Student: The target is pyridoxal 5'-phosphate synthase from Galerucinae: MLLGNKTFSSFIGYFSIKRLLTMEESSGLSFINLKDSISPFELVAEWFQEAAKFGITSHFFNLATCKKSGEVSNRSLLLHDFVNNSFRFITSEKSLKGHDMDENPNVAACFLLKYLNDEKSPVIRQIRCQGSVIKLPYEETAKYYEKDPLFSQIRSHICKQGEKVDWNELKVKHDELLKQVKSGLKLKMPEYQVGYEIHPRCFDFYHSIGSEIADRIIFEKSSDGSWSFHRVAT

The starting nanobody, numbered sequentially along its chain, is: QVQLQESGGGLVQPGGSLRLSCAASGSISSINAVGWYRQAPGKQREPVAISLGSSLVTYAEPVKGRFTISRDNAQNKVYLQMNSLKPEDTAVYYCWLSDPYWGVQSWGQGTQVTVSS

Backbone model:
């Protein structure tokens, strides 16, 4: 009979399972404090600033775009700036998302902030918004582009986003352009690299700490331009 | 990886002012987060001032209204103007930069600031 094996396994597993069960308990409810922020944009700023204190400053976000037909797609993008109550990013106008936004300016964005706070508790925050995009002027976009890393600037010139490519041909193009840059060529932003600005009309803020049940607040923009909010269940 | 070099630390009397400077070896853009941290003896390193993008700046509560972070992206420099200095501001001050594409953080060597009479 293999009772000895089962007893030995149960002894080790029993000890481990007991410790796991006592470590993962609900510890209460998380809370979004709006006392010092009545604007969703002030809350966005507060959450970005708080995350930055804990080393979270790379603001990749998920952008959902939609054709007029209703076909949805999404992808992760780098946030280039949060300014004038708007989110700014740069992408190719010839990409799938560029074509979608040309047909239908309605978008949704989701920012995920995940870090350990001062008490070493895991914090999970989401900033979700829906709104519409507008294109930025070339000159304004170029200011961001000029400060992008060299590899990103080279990519904007040699890569036709989403198209089939021969890796060796692309390598030759890359090496030739890099050589010119090292010899003094200053890369100019291509006309198909376009800056977009998201203008939110609603926000959905989600906040949890450790094993606490998350808190969630919805902001909605009224026709007069003001914002109202209410707390919802997660 | 960007290298950072601080300067401008020193000994100063309470109520005095000091300006820290940080030179970066690579390009600083509006999408970089840059900032200053400090570490007092026996304490953990803590954020002092952080600049995010073109418009967002955050300060630790004890320094609000007294310290000002600024950046010169054209010169690849970051500054911390420290006014109305107090003995509790005594610490090693570190320049900090975060790369937005990879999340790689760069730290300077630190510069000592001592506030005493």
């Amino acid at each position: 009979m293999l009772l000895g094996n089962k007893t030995f396994s149960s002894f080790i597993g029993y000890f481990s399972i007991k410790r796991l069960l006592t470590m993962e308990e609900s510890s209460g409810l998380s809370f979004i404090n709006l006392k010092d922020s009545i604007s969703p944009f002030e809350l966005v700023a507060e959450w970005f600033q708080e995350a930055a204190k804990f080393g979270i400053t790379s603001h990749f976000f998920n952008l959902a775009t939609c054709k007029k037909s209703g076909e949805v797609s999404n992808r992760s993008l780098l946030l280039h700036d949060f300014v004038n109550n708007s989110f700014r990013f740069i992408t190719s106008e010839k990409s799938l998302k560029g074509h979608d936004m040309d047909e239908n300016p309605n978008v949704a964005a989701c920012f995920l902030l995940k870090y350990l706070n001062d008490e070493k508790s895991p914090v999970i925050r989401q900033i979700r918004c829906q709104g519409s995009v507008i294109k930025l002027p070339y000159e304004e976009t170029a200011k961001y582009y000029e400060k992008d890393p060299l590899f990103s600037q080279i990519r904007s010139h040699i890569c036709k986003q989403g198209e089939k490519v021969d890796w060796n041909e692309l390598k030759v193009k890359h090496d030739e352009l890099l050589k010119q840059v090292k010899s003094g060529l200053k890369l100019k932003m291509p006309e198909y690299q376009v800056g977009y600005e998201i203008h939110p009309r609603c926000f959905d803020f989600y906040h949890s700490i450790g094993s606490e049940i998350a808190d969630r607040i919805i902001f909605e923009k009224s026709s007069d331009g003001s914002w109202s909010f209410h707390r919802v269940a997660t | 990886q960007v290298q950072l070099q601080e300067s401008g630390g020193g000994l100063v009397q309470p109520g005095g002012s000091l300006r820290l400077s940080c030179a970066a070896s690579g390009s600083i853009s509006s999408i970089n987060a840059v900032g200053w941290y400090r570490q007092a003896p026996g304490k953990q390193r803590e954020p002092v001032a952080i600049s995010l993008g073109s418009s967002l700046v955050t300060y630790a509560e004890p320094v609000k209204g007294r310290f000002t972070i600024s950046r010169d992206n054209a010169q690849n420099k970051v500054y911390l103007q420290m006014n109305s200095l107090k003995p509790e501001d005594t610490a090693v001050y570190y320049c900090w930069l975060s790369d937005p594409y990879w999340g790689v953080q760069s730290w300077g060597q630190g510069t000592q600031v001592t506030v005493s009479s």

Tutor: Every structure and binding outcome here comes from computation, and none from experiment.

Student: The binder's Pro100, in CDR3, hydrogen-bonds through its backbone to the target's Ser58. Is P100L something I'd regret ordering, binding-wise?

Tutor: Probably; predicted binding gets worse. Leucine keeps that bond and reaches target His59, but the binder's CDR2 loses contacts with target Phe48, Gln49 and Thr57. Proline's ring restricts the backbone, so it may hold CDR3 in a shape that lets the neighbouring loop settle.

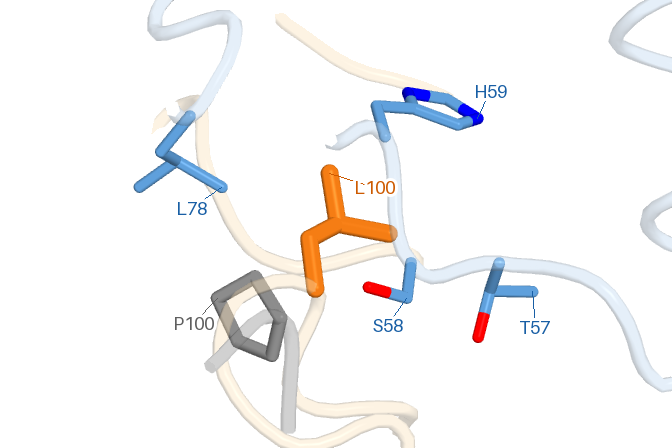
P100L beside target Ser58 and His59, with the old side chain gray, the new one orange and target residues blue. In every panel, a dashed line is a polar contact in that particular model; a bond that most other predictions lack is treated as absent in the text.

Student: The binder's Leu52, in CDR2, rests against target Phe48, Ala52 and Thr57. Does L52I gain or lose affinity compared with the baseline, our best design so far?

Tutor: It loses predicted affinity. Isoleucine keeps Phe48 but trades the other two for target His59. Elsewhere some contacts form, while binder Ala33 leaves target Thr57 and a backbone hydrogen bond to target Gln49 disappears. Isoleucine branches closer to the backbone, which probably suits this surface less well.

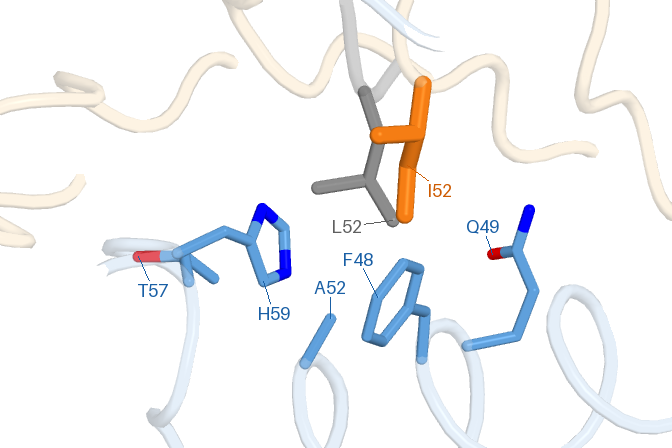
L52I with target Phe48, Ala52, Thr57 and His59.

Student: Ser29, in the binder's CDR1, touches target Lys147. If we swap in S29Q, does the binder hold on any differently?

Tutor: Yes, its modelled hold weakens. Glutamine touches the same lysine and finds no additional partner, so the longer side chain may add flexibility for no return.

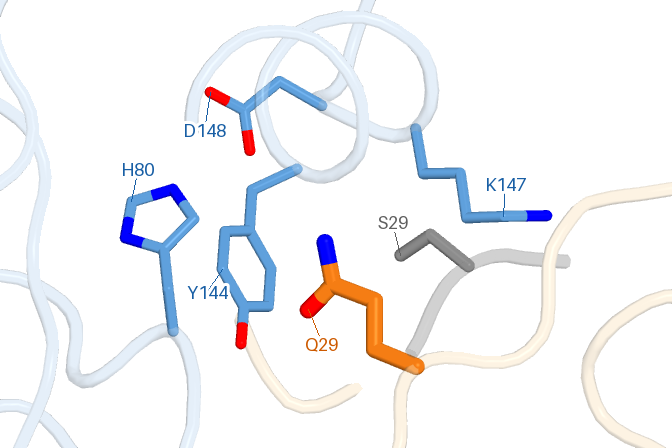
S29Q with target His80, Tyr144, Lys147 and Asp148.

Student: The binder's Ala33, also in CDR1, sits against target Thr57. Would I regret ordering A33S?

Tutor: Probably; predicted binding gets far worse. The mutant has no reliable placement on the target, so there are no new contacts to read. One possibility is that this spot needs a small nonpolar group, and a hydroxyl is costly to bury there.

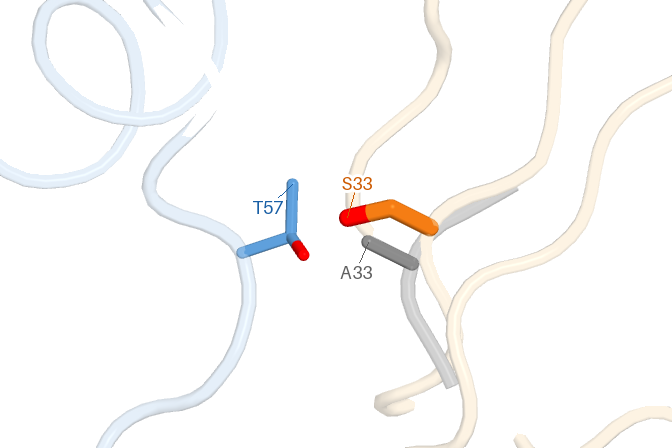
A33S beside target Thr57.

Student: Explain whether A33Y, replacing that same alanine next to target Thr57, gains or loses affinity.

Tutor: It is predicted to lose affinity, and its bound arrangement is again uncertain. Tyrosine may simply be too large. Both replacements add bulk and a hydroxyl, so we can't separate size from polarity.

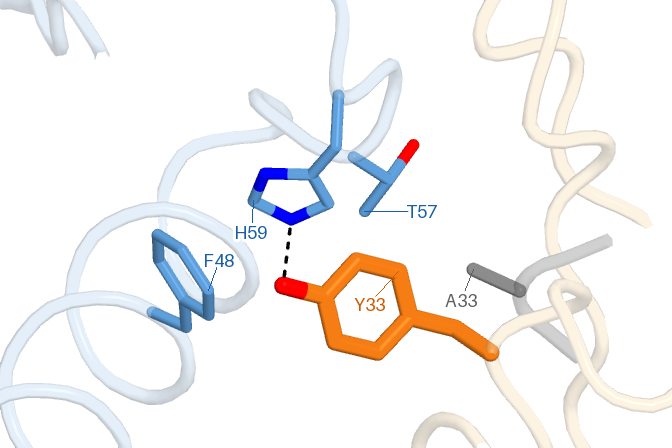
A33Y with target Phe48, Thr57 and His59.

Student: Back at binder Ser29, against target Lys147, does S29I change the hold?

Tutor: Yes, the computed hold is weaker. Isoleucine still meets the lysine, while binder Leu56 loses contact with target Phe48. Since polar glutamine and nonpolar isoleucine both fall short, serine's small size may be what matters.

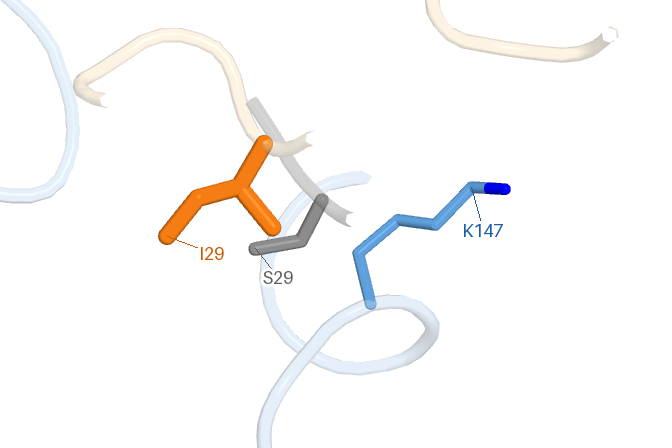
S29I beside target Lys147.

Student: The binder's Ile31, in CDR1, leans on target His80. Is I31S an order I'd regret?

Tutor: Not really; predicted binding is about the same. Serine only grazes the histidine, which suggests that this packing contributes little in the starting design. With no improvement, that design remains the baseline.

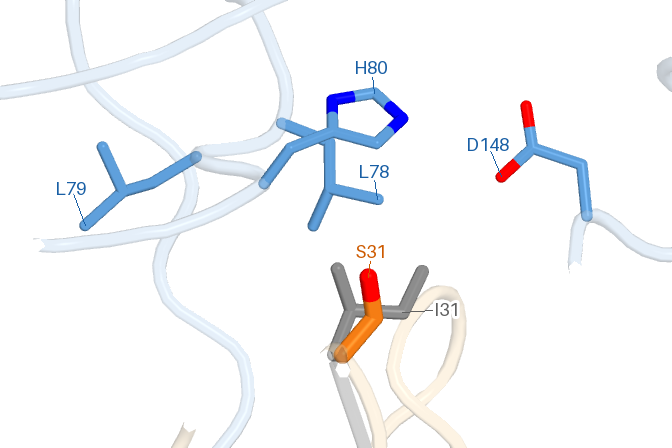
I31S with target Leu78, Leu79, His80 and Asp148.

Student: Trp102, in the binder's CDR3, just brushes target Phe151. Does W102E gain or lose affinity?

Tutor: It gains predicted affinity and becomes the baseline. Glutamate itself makes no consistent target contact. However, binder Ser30 now hydrogen-bonds to the backbone of target His80 and touches target Asp81, and binder Ile31 reaches target Leu78. Binder Pro100 loses its bond to target Ser58. Removing a bulky, little-used ring may let CDR1 settle closer, though nothing shows that the negative charge itself helps.

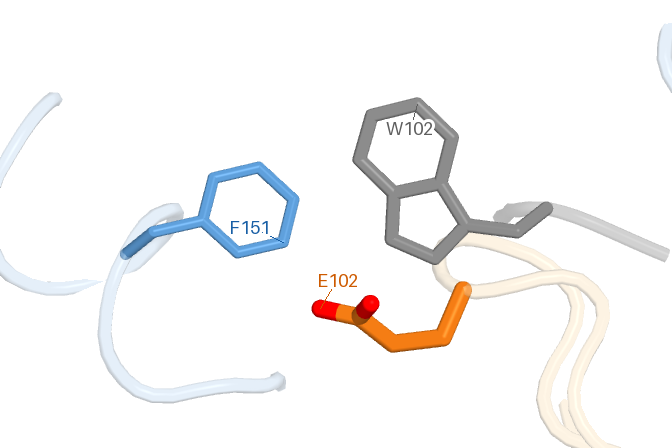
W102E beside target Phe151.

Student: With W102E carried forward, binder Leu52 still contacts target Phe48, Ala52 and Thr57. If we swap in L52I here, is the hold any different?

Tutor: Yes, the predicted hold is far weaker. Isoleucine retains only Phe48. The substitution loses the same two partners in both backgrounds, suggesting that this position needs leucine's shape as well as its hydrophobicity.

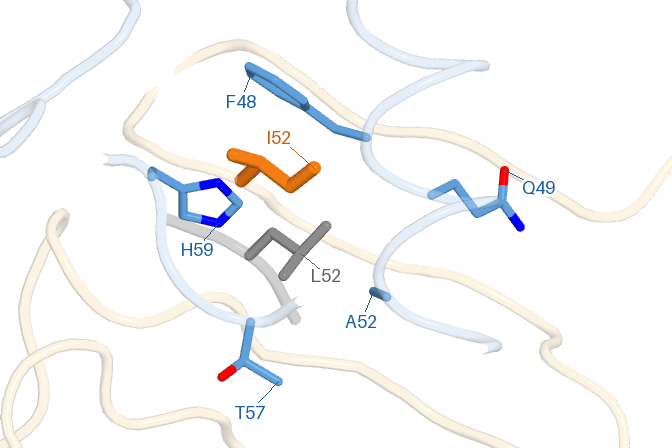
L52I with target Phe48, Gln49, Ala52 and Thr57.

Student: The binder's Ser54, in CDR2, hydrogen-bonds to target Asp81 through both backbone and side chain. Would I be sorry to order S54D?

Tutor: Probably; computed binding gets much worse, and no trustworthy complex emerges. The likely reason is that aspartate replaces a hydrogen-bond donor with a negative charge, right beside the target's own carboxylate.

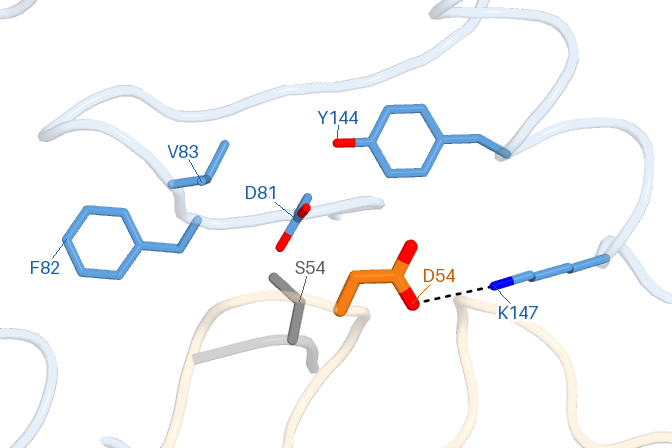
S54D with target Asp81, Phe82 and Val83.

Student: What about L52P, at the binder leucine lying against target Phe48, Ala52 and Thr57? Does affinity rise or fall?

Tutor: Predicted affinity falls sharply, and the mutant can't be placed with confidence. Proline has less reach, lacks a backbone NH and may distort CDR2. Like isoleucine, it probably can't reproduce leucine's fit.

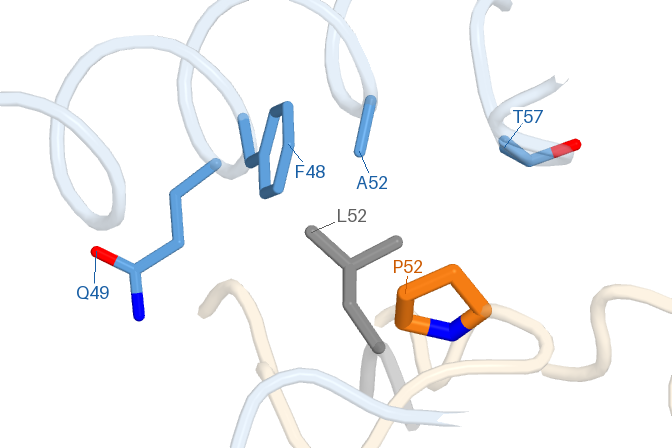
L52P with target Phe48, Gln49, Ala52 and Thr57.

Student: In the baseline, Ser55 of the binder's CDR2 hydrogen-bonds to the backbone of target Phe82. Does S55T alter the grip?

Tutor: Yes, it is predicted to hold on better, so S55T joins W102E in the baseline. Threonine keeps the bond and also contacts target Val83. Its extra methyl group plausibly supplies nonpolar packing while the hydroxyl goes on doing serine's job.

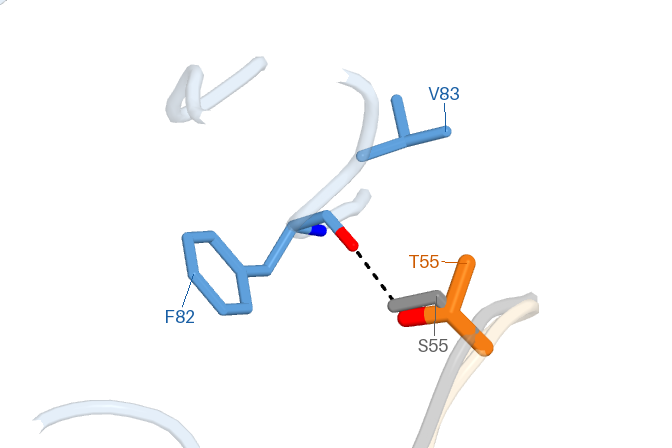
S55T beside target Phe82 and Val83.

Student: Next door, binder Ser54 still has its hydrogen bonds to target Asp81. Is S54G something I'd regret?

Tutor: Probably; expected binding is far worse. Glycine hardly reaches Asp81, and even the backbone bond goes. Binder Ser98 gains a hydrogen bond to target Thr57, and binder Lys64 no longer sits near the like-charged target Lys53, but these changes don't compensate. Together with S54D, this points to serine's hydroxyl as an anchor for the loop.

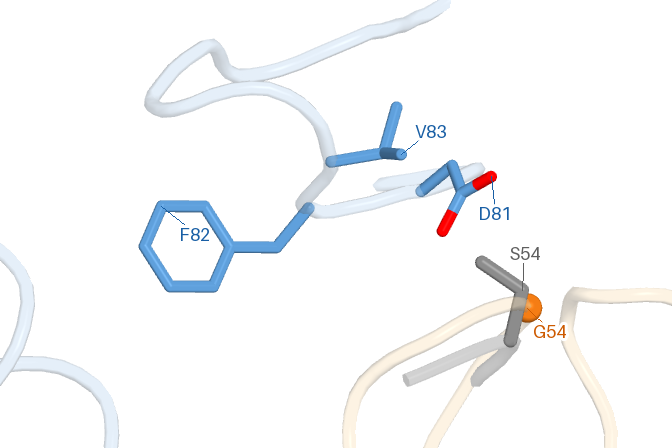
S54G with target Asp81, Phe82 and Val83.

Student: The binder's Leu56, in CDR2, nestles against Ala45 and Phe48 on a target helix. Explain whether L56F gains or loses affinity against the baseline.

Tutor: It loses a great deal of predicted affinity. Without a dependable structure I can only infer why: a broad, rigid ring may not fit where leucine meets the helix, even though both are hydrophobic.

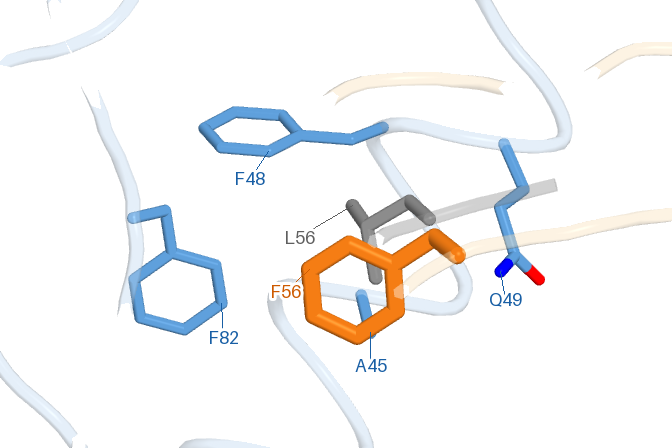
L56F with target Ala45, Phe48, Gln49 and Phe82.

Student: Gly53, also in the binder's CDR2, makes only glancing contact with target Asp81. If we swap in G53F, does the binder hold on differently?

Tutor: Yes, the modelled hold improves, and G53F enters the baseline. The ring lies against target Phe48, His59, Leu79, Asp81 and Phe82. Binder Ile50 and Leu52 gain contacts with target Ala52 and Phe48 respectively, and binder Ser98 bonds to target Thr57, although binder Thr55 loses its hydrogen bond. Phenylalanine appears to fill a largely hydrophobic hollow that glycine leaves empty.

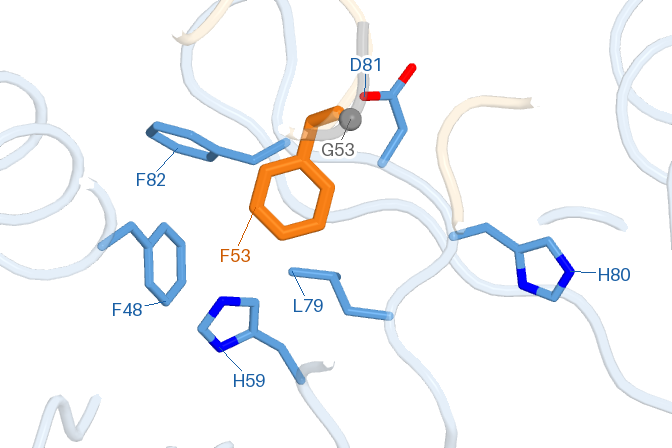
G53F with target Phe48, His59, Leu79, Asp81 and Phe82.

Student: The binder's Pro100 now rests on target Ser58 and Leu78. Would I regret ordering P100G?

Tutor: Probably; predicted binding gets worse. Glycine only skims the target. The binder's CDR1 also shifts, giving up contacts with target Leu78, His80 and Asp81 for new ones with target Lys147 and Pro149. Larger leucine and smaller glycine both disturb other loops, which fits the idea that proline's rigidity helps position the binder.

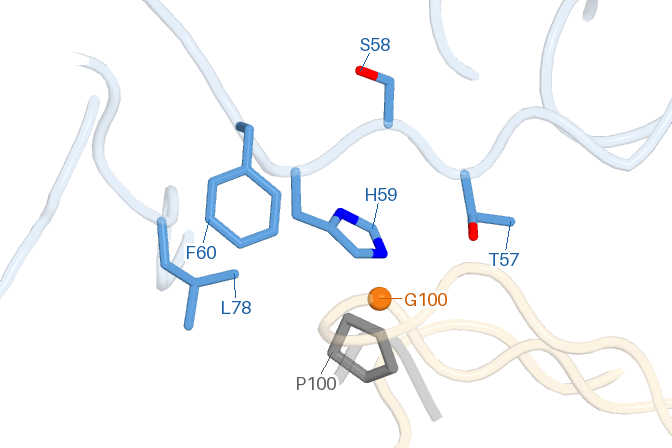
P100G with target Thr57, Ser58, His59, Phe60 and Leu78.

Student: Which design comes out best overall?

Tutor: G53F+S55T+W102E, which has a confidently modelled interface and is predicted to bind far better than the start: QVQLQESGGGLVQPGGSLRLSCAASGSISSINAVGWYRQAPGKQREPVAISLFSTLVTYAEPVKGRFTISRDNAQNKVYLQMNSLKPEDTAVYYCWLSDPYEGVQSWGQGTQVTVSS

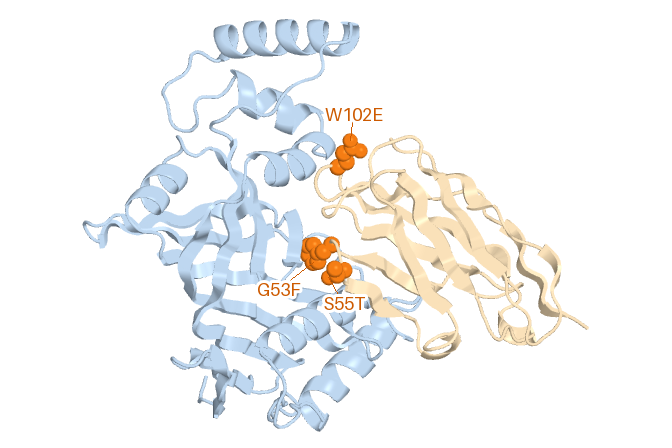
The whole final complex, with the target pale blue, the binder pale orange and the side chains of G53F+S55T+W102E as orange spheres.

Student: So what does this target want from a binder?

Tutor: The predictions favor a closely fitted, hydrophobic CDR2 around target Phe48 and Phe82, with leucines at binder positions 52 and 56 and phenylalanine at 53. Beside these, they favor binder Ser54 donating hydrogen bonds to target Asp81. Threonine is preferred at binder position 55, though its benefit is shown only before Phe53 arrives.

In the binder's other loops, they favor small residues at 29 and 33, serine facing target Lys147 and alanine facing target Thr57, and a rigid proline at 100. Binder Tyr101 covers target Phe60, Leu78, Pro149 and Phe151, but no substitution tests its importance. Binder position 31 tolerates serine in the starting design, and 102 does better with glutamate than with tryptophan.

On the binder, the predictions argue against isoleucine or proline at 52, an acid or a missing side chain at 54, extra bulk at 29, 33 or 56, and replacing Pro100. An added aromatic ring is favored where the target seems to leave room, as at 53, and disfavored where leucine already fits, as at 56.